Q: The surface this binder covers combines nonpolar side chains on the target's helices with a short strand and loops rich in aspartate. The target is a peptidoglycan binding-like domain-containing protein, possibly just one domain of it, and the binder is a helical miniprotein of 75 residues.

Target: MDIQEDTLAPIVIDLGTARKGQLDESWLRMFGGWIKILLKSMFGDVDIPVKVRGTPSEIRSFAGALNGEKNYMQALQQYGLNDKKTYANKYTLNKSIEKFEKTTGLKWPFK

Starting binder: MSEKQLKVALDFMDGHMAGGFNVDPQIVRNVAAMIPSRRDRRRYLALARTNRPEAARFLREKYNELRARLERESQ

This is the structural model for those sequences.
């Protein structure tokens, strides 16, 4: 008799999807949803398990873009939109996004 | 499962069902992850591979179960 568990399985994000020839518009649309969930987890809003797959450089570039998003949103909240620290975090985020897109061939969904 | 997790799971399932039940293996696996039962996840994955219309009906059933659960827990 199977015992019904009340837990979620990890969402899997494969950063190598473009390199494997598996990228399409449906995947990119869903990727945006998966990142939204991951960001909510990083902010402690909800506990959703996530696994990330890719080469070391792909994973590092993804982590960089995610950290850039977190840091920018935190700067917005702490300093407001019109503050040089917020501008600095936005610039760093944009550079991290560029590196991610170049490394993975994917498009970052929040520009 | 927490109420926030239920809302995330429902939103994710709803987006997939509205999008026409894409059978991309990565998408299907991530939709299945939102089903809170290991047995039901395995069943959904098997159906998505072999019987797409039944997979769609099964996912709708699980969505309705979670939505009813959310409504009870929000009272």
């Amino acid at each position: 008799m199977d015992i019904q568990e009340d837990t979620l399985a990890p969402i899997v994000i494969d950063l190598g999807t473009a390199r494997k020839g598996q990228l399409d518009e449906s995947w990119l649309r869903m990727f945006g949803g998966w990142i939204k969930i991951l960001l909510k987890s990083m902010f402690g809003d909800v506990d959703i398990p996530v696994k990330v797959r890719g080469t070391p450089s792909e994973i590092r570039s993804f982590a960089g873009a995610l950290n850039g998003e977190k840091n920018y949103m935190q700067a917005l909240q702490q300093y407001g939109l019109n503050d040089k620290k917020t501008y600095a975090n936005k610039y760093t985020l944009n550079k991290s996004i560029e590196k991610f897109e170049k490394t993975t061939g994917l498009k970052w969904p929040f520009k | 499962m927490s109420e926030k997790q239920l809302k995330v799971a429902l939103d994710f399932m709803d987006g997939h069902m509205a999008g026409g039940f894409n059978v991309d293996p990565q998408i299907v696996r991530n939709v299945a992850a939102m089903i809170p039962s290991r047995r039901d996840r395995r069943r959904y994955l098997a159906l998505a591979r072999t019987n797409r219309p039944e997979a769609a009906r099964f996912l709708r059933e699980k969505y309705n179960e979670l939505r009813a659960r959310l409504e009870r827990e929000s009272q």

How are candidates judged?

A: Each is compared with the best design so far. All structures and outcomes here come from prediction, not measurement.

Q: What happens with threonine in place of the binder's Pro36?

A: It is predicted to impair binding. This loop proline rests against target Asp6 and shares a backbone hydrogen bond with target Thr7, whereas threonine only grazes that stretch. Proline's rigidity may hold the loop in position for pairing.

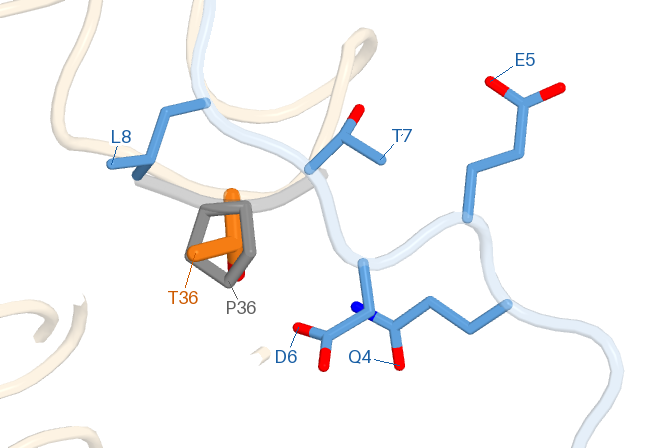
Threonine (orange) in place of Pro36 (gray), with target Asp6 and Thr7 in blue. Each close-up shows one of several predicted models, with close polar atoms joined by dashes; a bond that most other predictions lack is treated as absent in the text.

Q: And leucine in place of Gln5, in the first helix?

A: The calculation strongly disfavors it. Leucine still touches target Leu8 and Ile48, but loses Val46 and cannot make glutamine's hydrogen bond to the Asp47 backbone. Binder Met1 also lets go of target Asp6. The lost polar bonds may explain the cost.

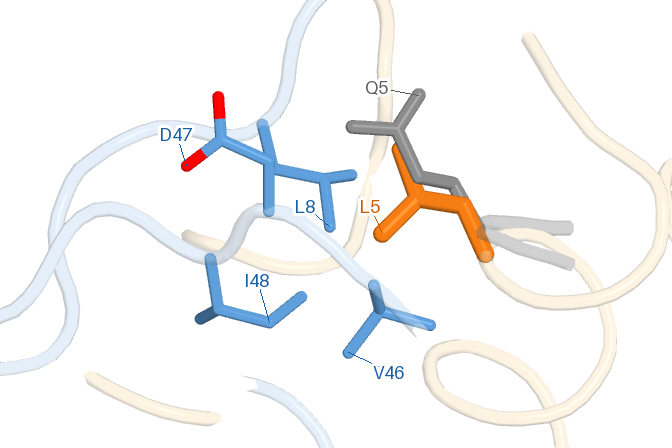
Leucine in place of Gln5, with target Leu8, Val46, Asp47 and Ile48.

Q: What about tyrosine in place of Arg41, in the third helix?

A: The predicted effect is negative. Both side chains lie against target Ala9, but only arginine hydrogen-bonds to the Thr7 backbone. Pairing between binder Ala33 and target Ala9 also disappears, suggesting that arginine helps secure this loop of the target.

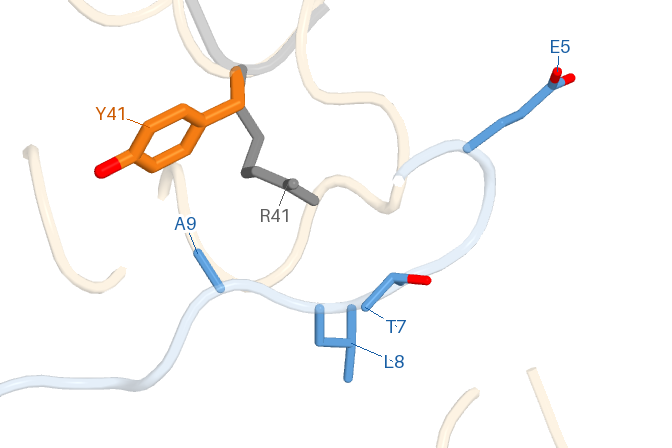
Tyrosine in place of Arg41, with target Thr7 and Ala9.

Q: How does valine in place of Gln26 fare, in the second helix?

A: It is predicted to destabilize the complex greatly. Glutamine hydrogen-bonds to target Thr17 and Trp27 and leans on that tryptophan. Valine merely brushes target Val12 and Trp34, and probably lacks both the reach and the polar tip this site needs.

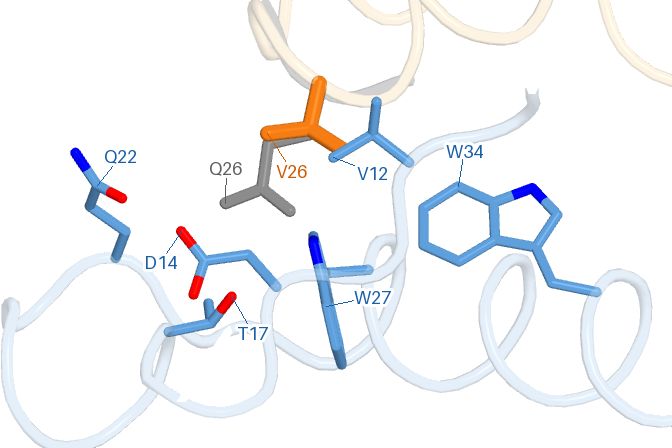
Valine in place of Gln26, with target Val12, Thr17, Trp27 and Trp34.

Q: And serine in place of Val8, in the first helix?

A: This swap is predicted to improve binding and is carried forward. Valine sits among target Ile37, Val46 and Ile48. Serine keeps Ile48 and adds a hydrogen bond to the Asp47 backbone. Nearby, binder Lys4 trades its bonds with target Asp45 for one to the Gly44 backbone. A small hydroxyl seems to suit the exposed backbone of this loop.

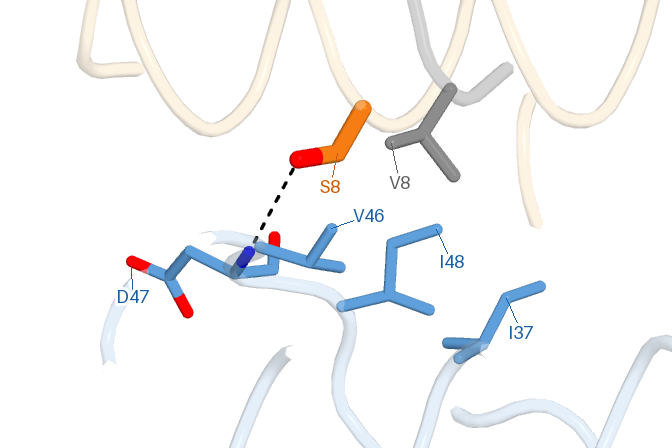
Serine in place of Val8, with target Ile37, Val46, Asp47 and Ile48.

Q: What does valine in place of Ile27 do, in the second helix?

A: Predicted binding is essentially unchanged, so isoleucine stays. Both reach target Met30 and Trp34, which suggests that the extra carbon adds little.

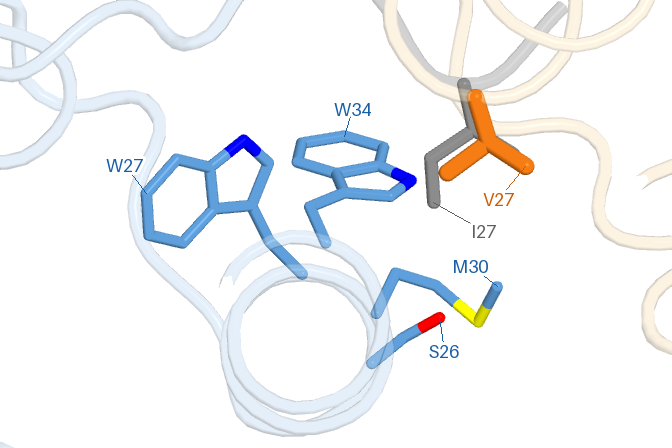
Valine in place of Ile27, with target Met30 and Trp34.

Q: And leucine in place of Met34, further along that helix?

A: The predicted effect is strongly negative. Methionine now spans target Leu8 and Ile48, while leucine meets only Ile48. Binder Phe12 also loses target Ile11 and Ile48. A flexible, unbranched chain may fit this nonpolar cluster better.

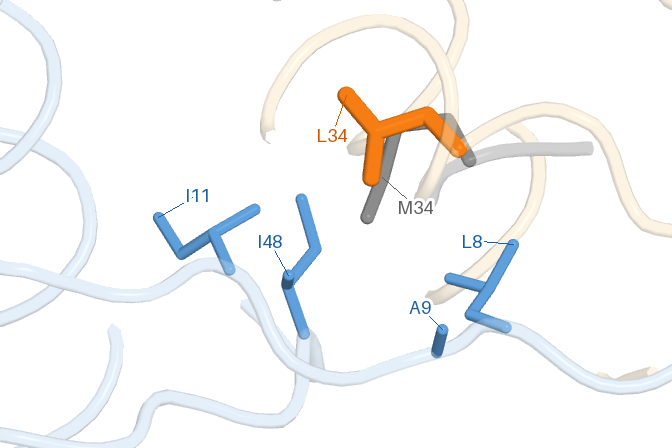
Leucine in place of Met34, with target Leu8, Ile11 and Ile48.

Q: What about valine in place of Phe12, in the first helix?

A: The calculation rates it about equal, so the swap is not kept. The ring contacts target Ile11, Trp34, Ile37 and Ile48, of which valine retains just Ile37. Gains elsewhere may compensate, including a backbone hydrogen bond between binder Lys4 and target Asp47.

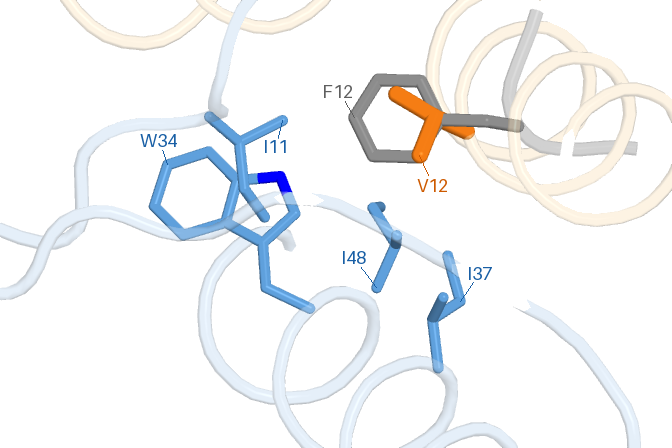
Valine in place of Phe12, with target Ile11, Trp34, Ile37 and Ile48.

Q: And leucine in place of Gly15, a turn further on?

A: It is predicted to stabilize the complex, and joins Ser8 in the best design so far. Glycine has no lasting contact with the target, while leucine reaches Met30 and Gly33. Having no side chain, target Gly33 plausibly leaves room on its helix for a bulky nonpolar group.

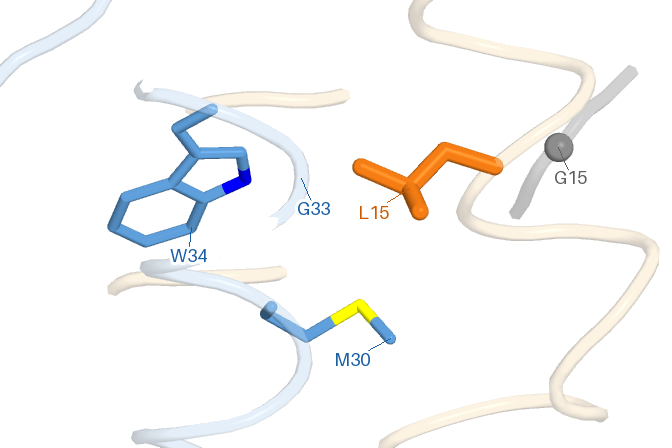
Leucine in place of Gly15, with target Met30 and Gly33.

Q: How does isoleucine in place of Phe12 fare?

A: The calculation favors it, and it is kept. Isoleucine holds target Ile11, Ile37 and Ile48 but gives up Trp34. Contacts are lost rather than gained, so they do not explain the result. An aliphatic chain may simply nest better among these isoleucines.

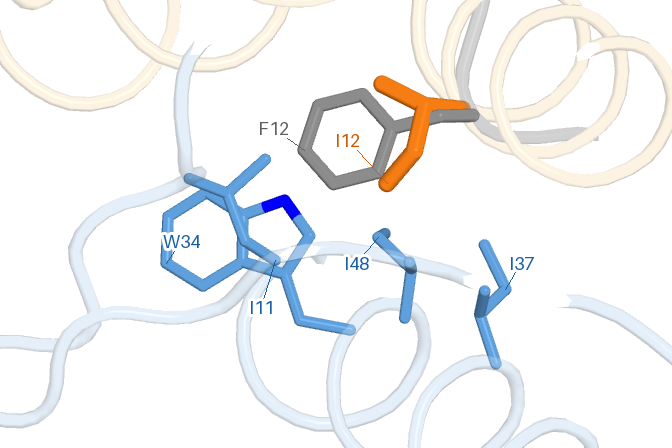
Isoleucine in place of Phe12, with target Ile11, Trp34, Ile37 and Ile48.

Q: What about phenylalanine in place of Met1, at the binder's N-terminus?

A: It is predicted to impair binding severely. Contact with target Leu8 survives, but the hydrogen bond from the binder's backbone to target Asp6 does not, and binder Pro36 also parts from Asp6. The rigid ring may displace the end of the chain.

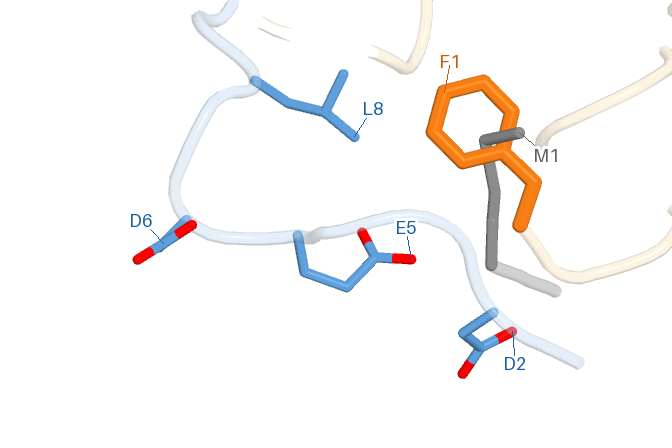
Phenylalanine in place of Met1, with target Asp6 and Leu8.

Q: And methionine in place of Arg41?

A: This candidate is heavily disfavored by the calculation. It cannot be placed reliably on the target, so its contacts are unknown. Methionine's side chain cannot donate arginine's hydrogen bond to the target's Thr7 backbone, a possible cause that also fits the tyrosine result.

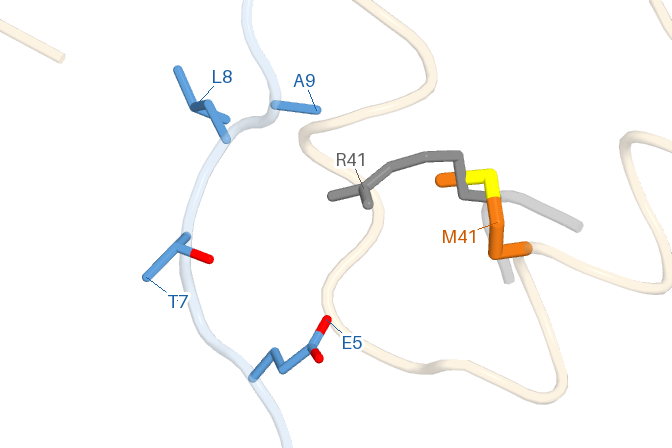
Methionine in place of Arg41, overlaid on the earlier design's pose, with target Thr7 and Ala9.

Q: What does leucine in place of Met34 do with Ile12 and Leu15 present?

A: Again it is predicted to destabilize the complex greatly. The side chain's contact moves from target Leu8 to Ile11, and binder Lys4 and Ser8 lose their hydrogen bonds to target Asp47. Both Leu34 candidates lose this position's contact with Leu8, which hints that it matters.

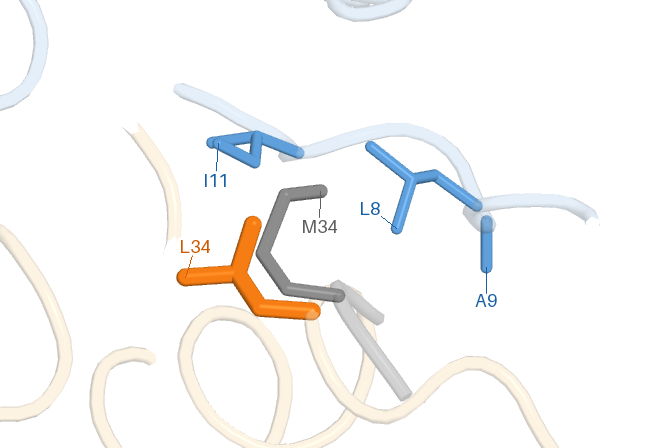
Leucine in place of Met34, with target Leu8, Ala9 and Ile11.

Q: And lysine in place of Arg69, in the fourth helix?

A: The predicted effect is neutral, and arginine remains. Its salt bridge with target Asp6 goes, and lysine finds no steady partner. Binder Met1 loses its hydrogen bond to Asp6 too, so neither link appears essential.

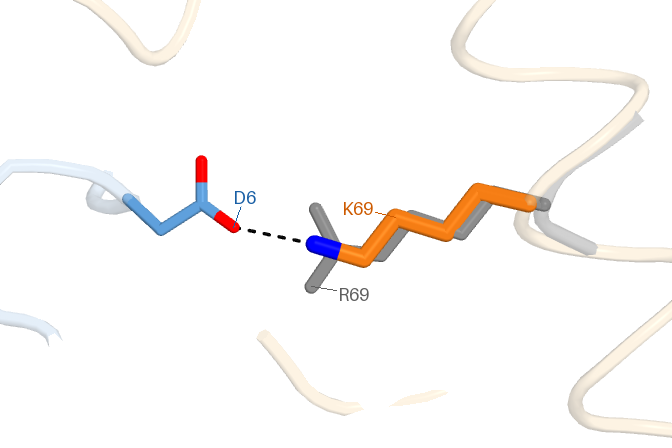
Lysine in place of Arg69, with target Asp6.

Q: What about asparagine in place of Leu15?

A: The calculation disfavors it. Where leucine covers target Met30 and Gly33, asparagine hardly reaches Gly33. Together with glycine, this suggests that the site rewards nonpolar bulk.

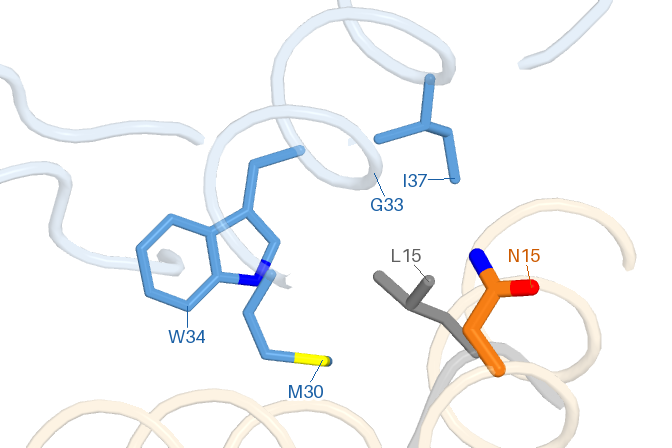
Asparagine in place of Leu15, with target Met30 and Gly33.

Q: And isoleucine in place of Lys4, in the first helix?

A: That is predicted to impair binding sharply. Isoleucine keeps contact with target Val46 but loses the hydrogen bonds to the Gly44 and Asp47 backbones. The salt bridge from binder Asp11 to target Lys40 also breaks. Lysine's long, amine-tipped chain probably helps fasten the target's loop.

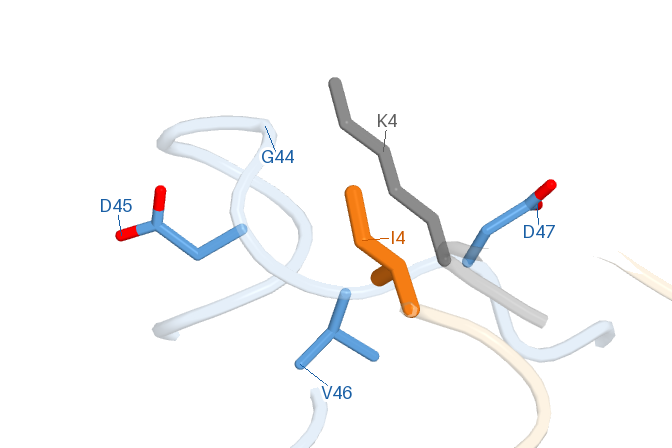
Isoleucine in place of Lys4, with target Gly44, Val46 and Asp47.

Q: Which design comes out best overall?

A: The one with serine in place of Val8, isoleucine in place of Phe12 and leucine in place of Gly15. Together these are predicted to improve binding greatly over the start, with a confidently modelled interface.

Final binder: MSEKQLKSALDIMDLHMAGGFNVDPQIVRNVAAMIPSRRDRRRYLALARTNRPEAARFLREKYNELRARLERESQ

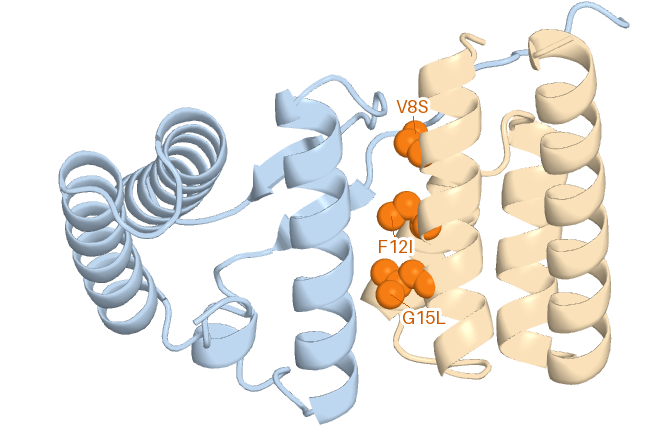
The final complex, with the target pale blue, the binder pale orange, and Ser8, Ile12 and Leu15 as orange spheres.

Q: So what does this target want from a binder?

A: The predictions favor a nonpolar center bordered by hydrogen bonds, many to the target's backbone. In the center, they favor isoleucine at binder position 12 among the target's isoleucines, leucine at 15 over Met30 and Gly33, isoleucine or valine at 27 against Met30 and Trp34, and flexible methionine at 34 beside Leu8.

Around it, they favor binder Lys4, Gln5 and Ser8 along the target loop from Gly44 to Ile48, Gln26 reaching target Trp27, and Met1, Pro36 and Arg41 along the target's N-terminal loop. The salt bridge from binder Arg69 appears dispensable.

They argue against nonpolar replacements for the hydrogen-bonding side chains at 4, 5, 26 and 41, and against phenylalanine at 1, glycine or asparagine at 15, leucine at 34 and threonine at 36.